The starting design was a nanobody set against a DUF4926 domain-containing protein from Sphingobacteriaceae. Every structure and binding outcome described here came from computation, and none was measured.

Target sequence: MITINDNLPTSTLLELKVGDEITDGNTQSGTIKNIEISETDEFLMFIFQLEKQHLTVKKLKQVC

Starting nanobody: AVQLQASGGGFVQPGGSLRLSCAASGFTSDSVLMGWFRQAPGKEREFVSAILWSDGIAYYADSVKGRFTISRDNSKNTVYLQMNSLRAEDTATYYCAAIQLNVPGAGGYFQYWGQGTQVTVSS

Structure prediction before any mutation:
């Protein structure tokens, strides 16, 4: 089970797949049913769809 | 229809180098994340590297940082993976993969996959 938060490196987020179990480190957890990734000029937004809820992580694209 | 064609695999001794290529066609926007995964026999597929077509920002798995470099040629819709200082543990089938970003209602993980190209690092 992987804890999803803003500190997780983008490369680690890209390794996640449908079927992985994730948690927000609090009350939300579940198995990934779908992953959406969107981009702006500055950010990648990851949306992990669970059975009844979703978890969102916003990452700056510039990673040194 | 989106198509990805990977090439450039082969046999190499430890410490050697290879360059993989992935040619893409059929994308409808330049908001694409494109890159490479690999899978060794009996193991799960793992992320290797990816690059954003929009601005060229690249991402790498920790296991390959400093040894692999991903790049792109927008004029050919092609992504390259330069693999240096190869090790036995880099032996795997390498898959080119891509996802179109910012597509409403069309979520999903990397949706497009090329056929694998074999990389074998052995003395």
């Amino acid at each position: 089970m992987i804890t999803i938060n803003d500190n997780l490196p983008t490369s680690t987020l890209l390794e996640l797949k449908v079927g992985d179990e994730i948690t927000d480190g609090n009350t939300q957890s579940g198995t990934i049913k779908n992953i959406e990734i969107s981009e702006t000029d500055e950010f990648l937004m990851f949306i992990f769809q669970l059975e009844k809820q979703h978890l969102t992580v916003k990452k700056l694209k510039q990673v040194c | 229809a989106v198509q990805l064609q990977a090439s450039g695999g082969g046999f190499v001794q430890p410490g050697g180098s290879l360059r993989l290529s992935c040619a893409a066609s059929g994308f409808t926007s330049d908001s694409v994340l494109m890159g490479w995964f690999r899978q060794a026999p009996g193991k799960e597929r793992e992320f290797v590297s990816a690059i954003l077509w929009s601005d060229g920002i690249a991402y790498y798995a920790d296991s390959v940082k400093g040894r692999f470099t991903i790049s792109r040629d927008n004029s050919k819709n092609t992504v390259y993976l330069q693999m240096n200082s190869l090790r036995a543990e880099d032996t795997a089938t390498y898959y080119c993969a891509a996802i179109q970003l910012n597509v409403p209602g069309a979520g999903g993980y990397f949706q497009y996959w090329g056929q694998g190209t074999q990389v074998t690092v052995s003395s």

Residues are numbered sequentially along each chain, not by an antibody scheme. The binder's framework residue F47, with L33 of CDR1 and Y59 of CDR2, lay against a helical stretch around target L14. CDR2 also met target L44 and K61, while CDR3 followed the target strand from I35 to E39. Salt bridges joined binder E44 to target K17 and binder D55 to target K61. Each mutant was compared with the baseline, meaning the best design up to that point.

The first mutant changed Y to M at position 109 in CDR3, and the modelled interface improved. The tyrosine had rested on target K17 and I35, with hydrogen bonds to the backbone of L16 and I35. Methionine instead reached among target L14, L16, I35, I37, F46 and F48. Its flexible, nonpolar chain probably suited this hydrophobic pocket well enough to outweigh losing those bonds and the salt bridge from binder E44. Binder N102 also gained a backbone pairing with target I37. This mutant became the baseline.

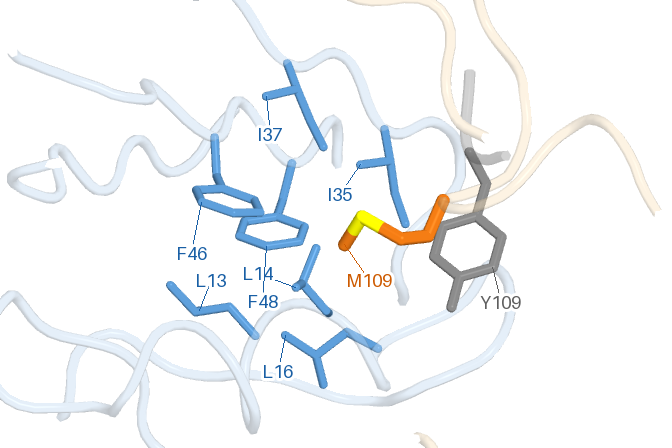
Y to M at position 109, with the old side chain gray, the new one orange, and target residues including L14, I35, F46 and F48 blue. Throughout, dashed lines are the polar contacts of just the one model drawn; the discussion ignores those that don't recur across predictions.

Changing D to I at position 55 in CDR2 was predicted to destabilize the complex. Aspartate had formed a salt bridge with target K61, although it sat near the like charge of target E39. Isoleucine merely leaned on K61, and binder Y59 lost its hydrogen bond to that lysine's backbone. In this setting, relieving the repulsion apparently did not repay the losses.

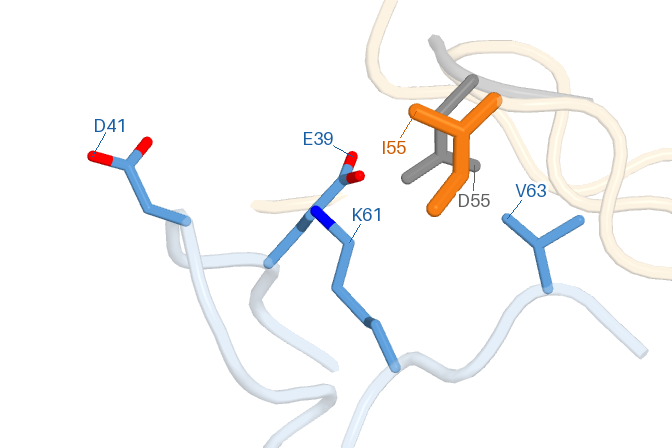
D to I at position 55, beside target E39, D41, K61 and V63.

With A to P at position 58 and G to A at position 108, the modelled interaction got weaker. Proline in CDR2 only grazed target V63, and alanine in CDR3 only brushed target V18, while binder M109 lost contact with target L16. Both changes restrict the backbone, but their effects could not be separated.

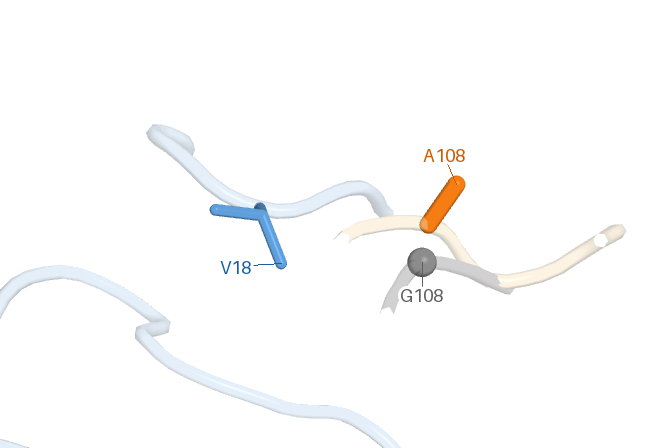
G to A at position 108, next to target V18.

Pairing D to I at position 55 with I to F at position 57 left the modelled interface about as good as before. Binder I55 traded the salt bridge for contact with target K61 and Q62, and position 57 shifted from K61 to the target's terminal Q62, V63 and C64. The ring's wider reach may have offset the cost of I55 alone. Neither change was kept.

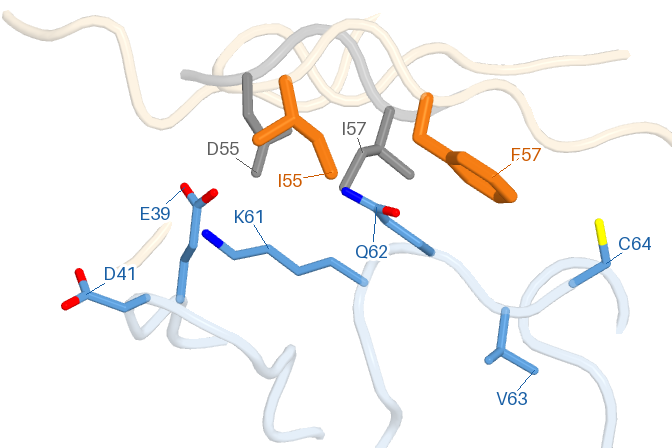
D to I at position 55 and I to F at position 57, with target E39 and K61 through C64.

A change of L to S at position 101 in CDR3 was expected to hurt. Leucine had covered target I37 and E39, whereas serine hardly reached I37. The neighbouring binder N102 also lost its hold on target S38 and the E39 backbone, suggesting that leucine helped seat this part of the loop.

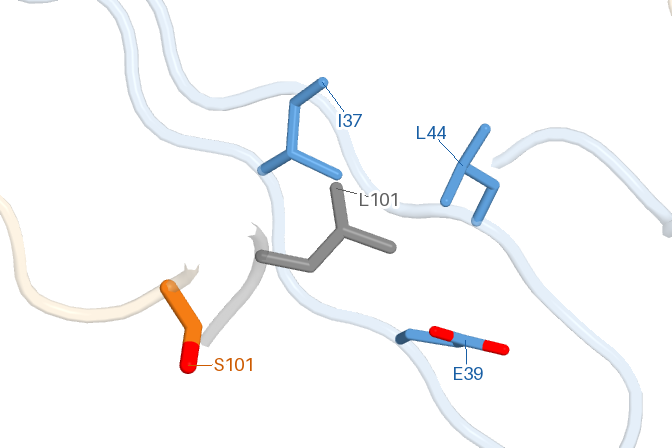
L to S at position 101, near target I37, E39 and L44.

The next mutant combined D to S at position 55 with I to Y at position 57, and the modelled interface deteriorated. Serine gave up the salt bridge and found no lasting contact in return. Tyrosine touched target Q62 as well as K61, which seemingly fell short of compensating, though neither change was tested alone.

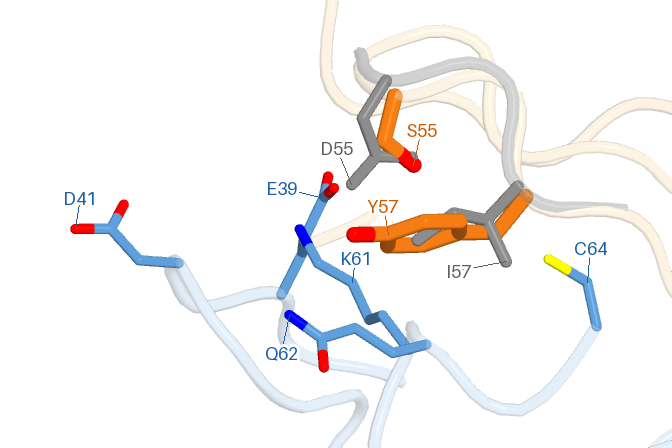
D to S at position 55 and I to Y at position 57, with target E39, K61, Q62 and C64.

Changing M to R at position 109 weakened the modelled interaction. Arginine made a backbone hydrogen bond with target I35 but none of methionine's nonpolar contacts, and the return of the salt bridge between binder E44 and target K17 did not rescue it. Burying a charge is costly, which probably kept arginine out of the pocket.

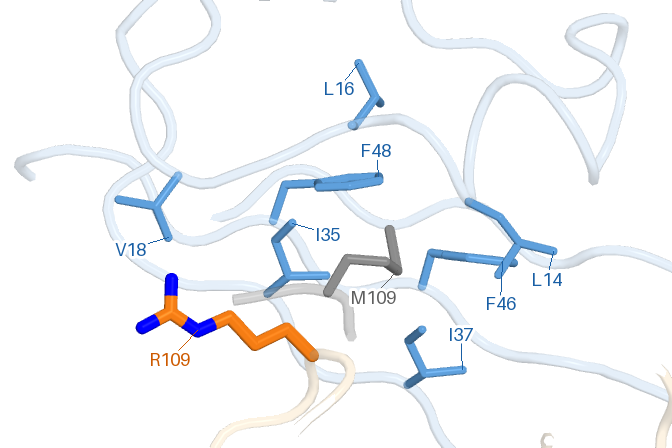
M to R at position 109, with target L14, L16, I35, I37, F46 and F48.

Together, I to F at position 57 and I to A at position 99 were predicted to stabilize the complex. Phenylalanine kept the contact with target K61 and added Q62. In CDR3, alanine gave up the contact that I99 had made with target I37. Elsewhere, binder L52 settled against target L44, and binder Y59 met target L14 while losing its hydrogen bond to target K61. This mutant alone could not show which change mattered, and both entered the baseline.

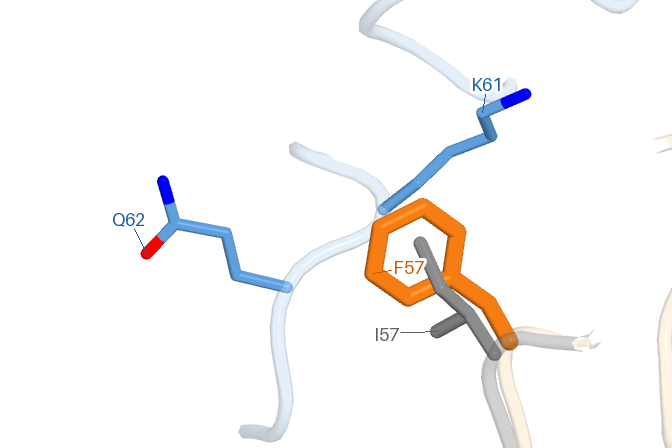
I to F at position 57, beside target K61 and Q62.

After a change of L to Q at position 52 in CDR2, the modelled interface deteriorated. Leucine had lain against target L44 and K61. Glutamine kept L44 and hydrogen-bonded to target E39, but lost K61. A polar group must shed water to enter an interface, so the new bond may have been worth less than the packing it replaced.

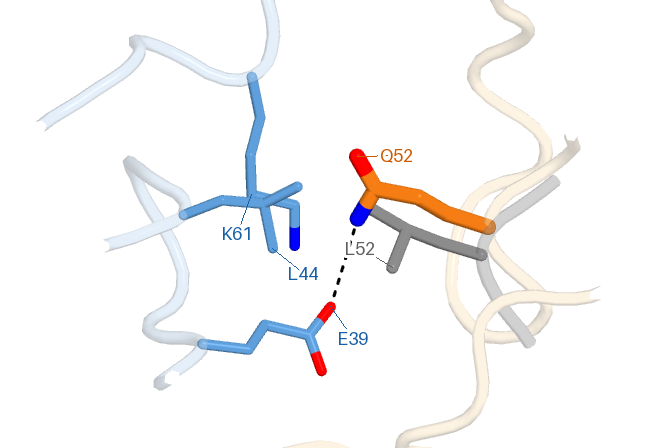
L to Q at position 52, among target E39, L44 and K61.

Changing G to N at position 108 made no appreciable difference to predicted binding. Where glycine had only skimmed target V18 and I35, asparagine lay against V18 and bonded to its backbone. Binder M109, however, lost touch with target F48, so gains and losses may have cancelled. The baseline kept glycine.

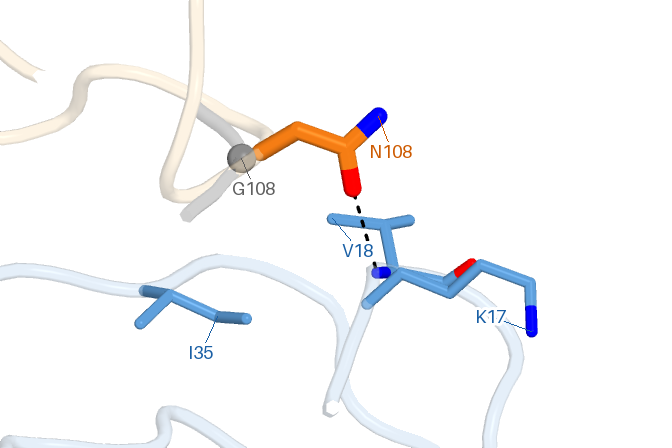
G to N at position 108, near target K17, V18 and I35.

A mutant carrying N to R at position 102 and M to I at position 109 made the modelled interaction far weaker. Arginine preserved the backbone pairing with target I37 but lost asparagine's hydrogen bond to the target E39 backbone. Isoleucine, shorter and branched, stayed in the pocket without reaching target F48. Backbone bonds to target N34 and I35 also passed from binder G107 to G105, suggesting that the loop had slipped along the strand. Either change, or both, could have been responsible.

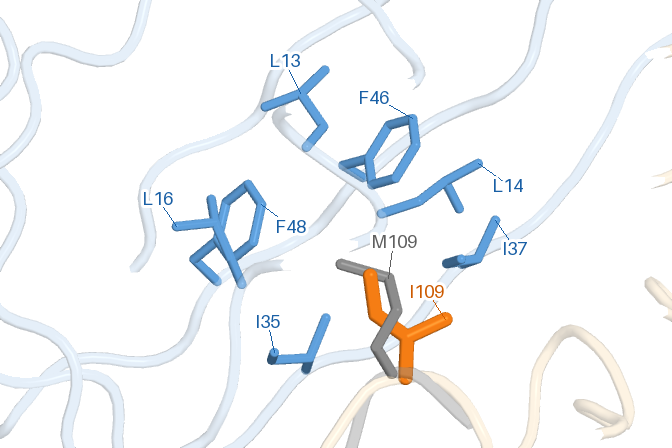
M to I at position 109, with target L14, I35, I37, F46 and F48.

Reverting F to I at position 57 left the modelled interaction essentially unchanged. Both side chains touched target K61 and Q62. The earlier paired gain therefore probably owed more to alanine at binder position 99, although the contacts did not explain why. F57 stayed in the baseline.

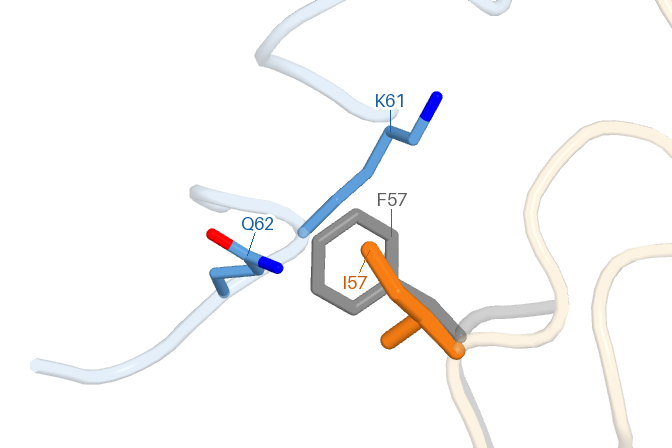
F to I at position 57, beside target K61 and Q62.

A change of L to I at position 52 was expected neither to help nor to hurt. Isoleucine met target L44 and K61 just as leucine had. Taken with the glutamine result, this suggested that nonpolar character mattered more here than branching. Leucine was retained.

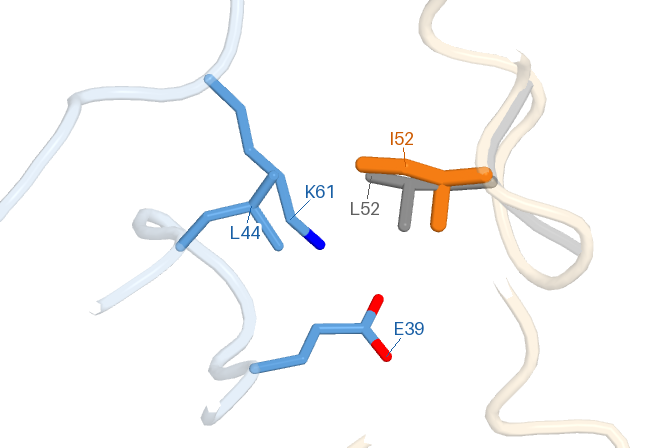
L to I at position 52, among target E39, L44 and K61.

Changing Y to G at position 59 was predicted to destabilize the complex severely. The tyrosine had spanned target T10, L14 and L44, and glycine, having no side chain, held none of them. Binder L33 also came away from target L14. The ring appeared to be a major anchor between the target's helical stretch and its strands.

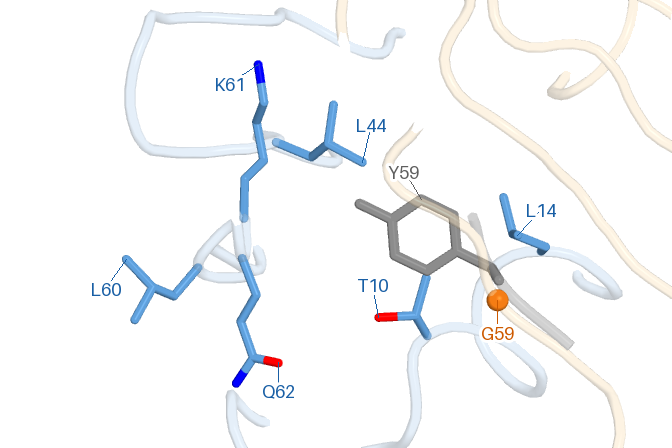
Y to G at position 59, with target T10, L14, L44 and K61.

The change of D to I at position 55 was then made on the baseline containing F57 and A99, and the modelled interface improved. Isoleucine lay against target K61 and Q62, removing both the salt bridge and the repulsion with target E39. Binder F57 extended to target C64, binder S31 bonded to target E39, and binder E44 regained its salt bridge with target K17, although binder L33 and Y59 lost some packing.

The same change had been unfavorable with I57 and I99, and neutral when introduced together with F57 while I99 remained. Its value thus seemed to depend on the rest of the binder. I55 joined the baseline.

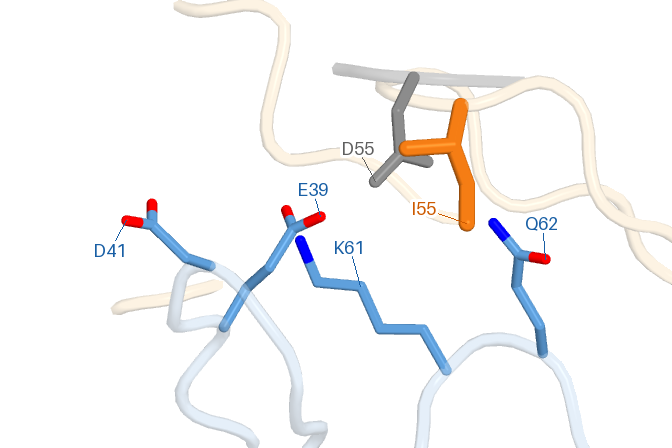
D to I at position 55, beside target E39, D41, K61 and Q62.

With L to Y at position 101, the modelled interface deteriorated sharply. Tyrosine still touched target I37 and E39, but binder N102 parted from target S38, and binder M109 from target L16. The bulky ring may have displaced the loop, though these modest differences did not fully explain so large an effect.

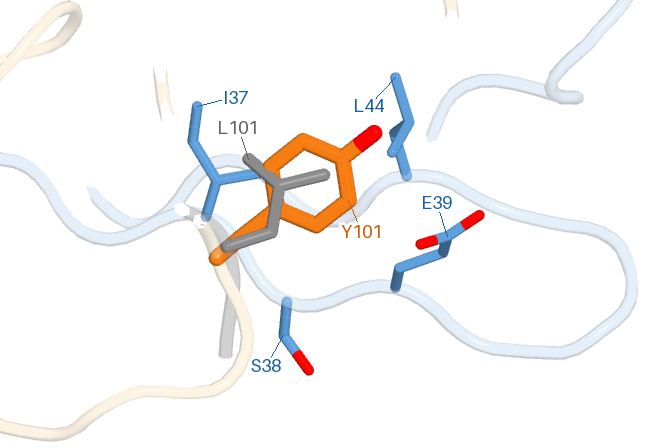
L to Y at position 101, near target I37, S38, E39 and L44.

A change of G to V at position 107 in CDR3 was expected to hurt. The glycine backbone had hydrogen-bonded to target N34 and I35, whereas valine scarcely met N34, which bonded to binder A106 and G108 instead. Glycine can adopt backbone angles that valine cannot, and pairing with this strand probably benefited from that freedom.

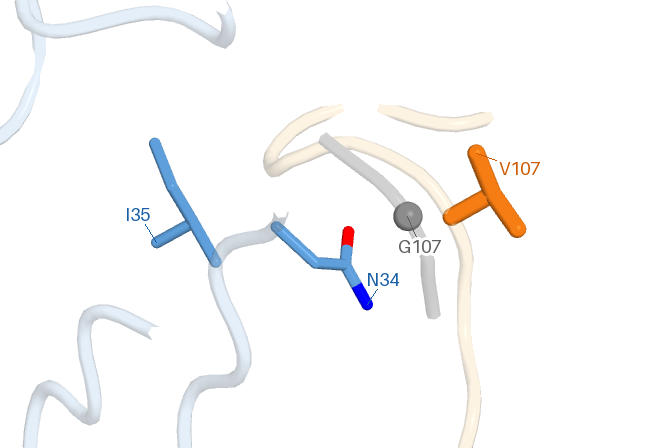
G to V at position 107, next to target N34 and I35.

Combining F to I at position 57 with G to S at position 108 made the modelled interaction weaker. Isoleucine touched target K61, Q62 and V63 but fell short of C64, while serine only grazed target I35. Binder I55 lost target Q62, and binder Y59 lost a hydrogen bond to the target K61 backbone. The ring may have mattered more beside I55, but serine's part could not be excluded.

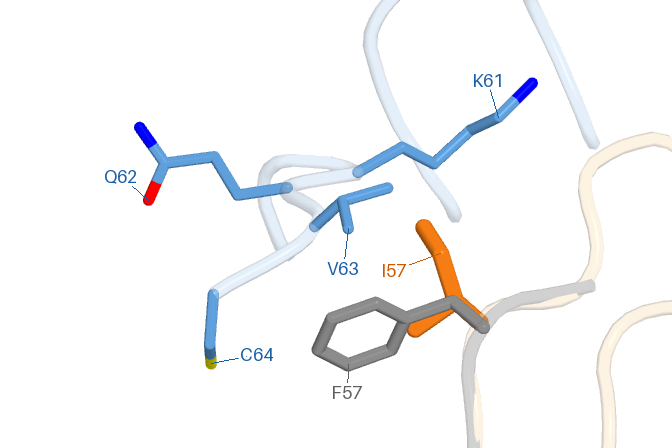
F to I at position 57, with target K61, Q62, V63 and C64.

Changing G to N at position 105 left predicted stability about level. Either residue bonded to target E36 through its own backbone, so the added side chain seemed to contribute little. It was not carried forward.

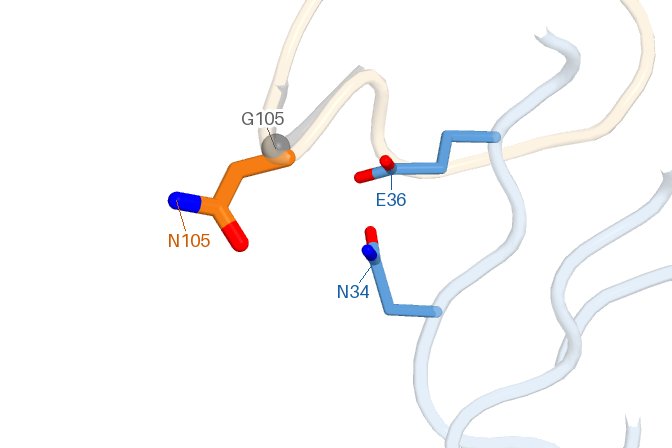
G to N at position 105, near target N34 and E36.

The best design overall carried D to I at position 55, I to F at position 57, I to A at position 99 and Y to M at position 109. Its interface was predicted with confidence, and its modelled interaction was far stronger than that of the starting design.

Final nanobody: AVQLQASGGGFVQPGGSLRLSCAASGFTSDSVLMGWFRQAPGKEREFVSAILWSIGFAYYADSVKGRFTISRDNSKNTVYLQMNSLRAEDTATYYCAAAQLNVPGAGGMFQYWGQGTQVTVSS

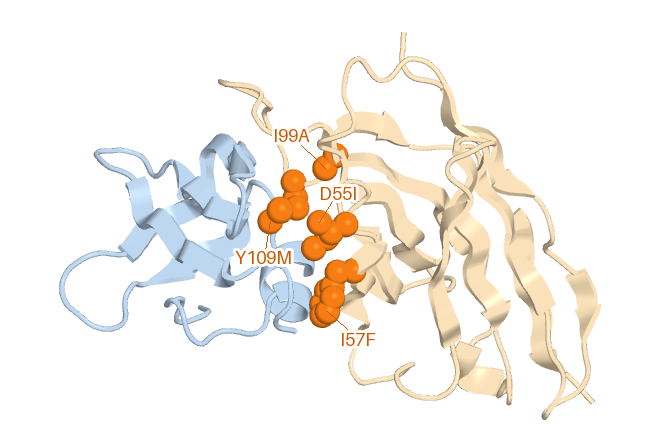
The whole final complex, with the target pale blue, the binder pale orange, and side chains that differ from the start as orange spheres.

The predictions favored nonpolar side chains fitted to the target's hydrophobic face. At binder position 109, flexible methionine suited the pocket around target I35, I37, F46 and F48 better than tyrosine or arginine. Binder Y59 supplied a broad ring over target T10 and L14, alongside the untested binder F47. Binder position 52 accepted leucine or isoleucine, position 101 preferred leucine to both a small polar residue and a large aromatic one, and position 99 appeared to prefer alanine. Against the target's tail, from K61 to C64, binder I55 was favored only in the company of F57 and A99.

Along the target strand from N34 to E39, the predictions favored preserving backbone hydrogen bonds, with glycine at binder position 107 and asparagine retained at 102, though the latter was never changed alone. Extra hydrogen bonds from positions 52 and 108 brought no predicted gain. The changes to avoid were those that put charge at the pocket, stripped the ring from position 59, made position 52 polar, shrank or enlarged L101, or disturbed the pairing of CDR3 with the target strand.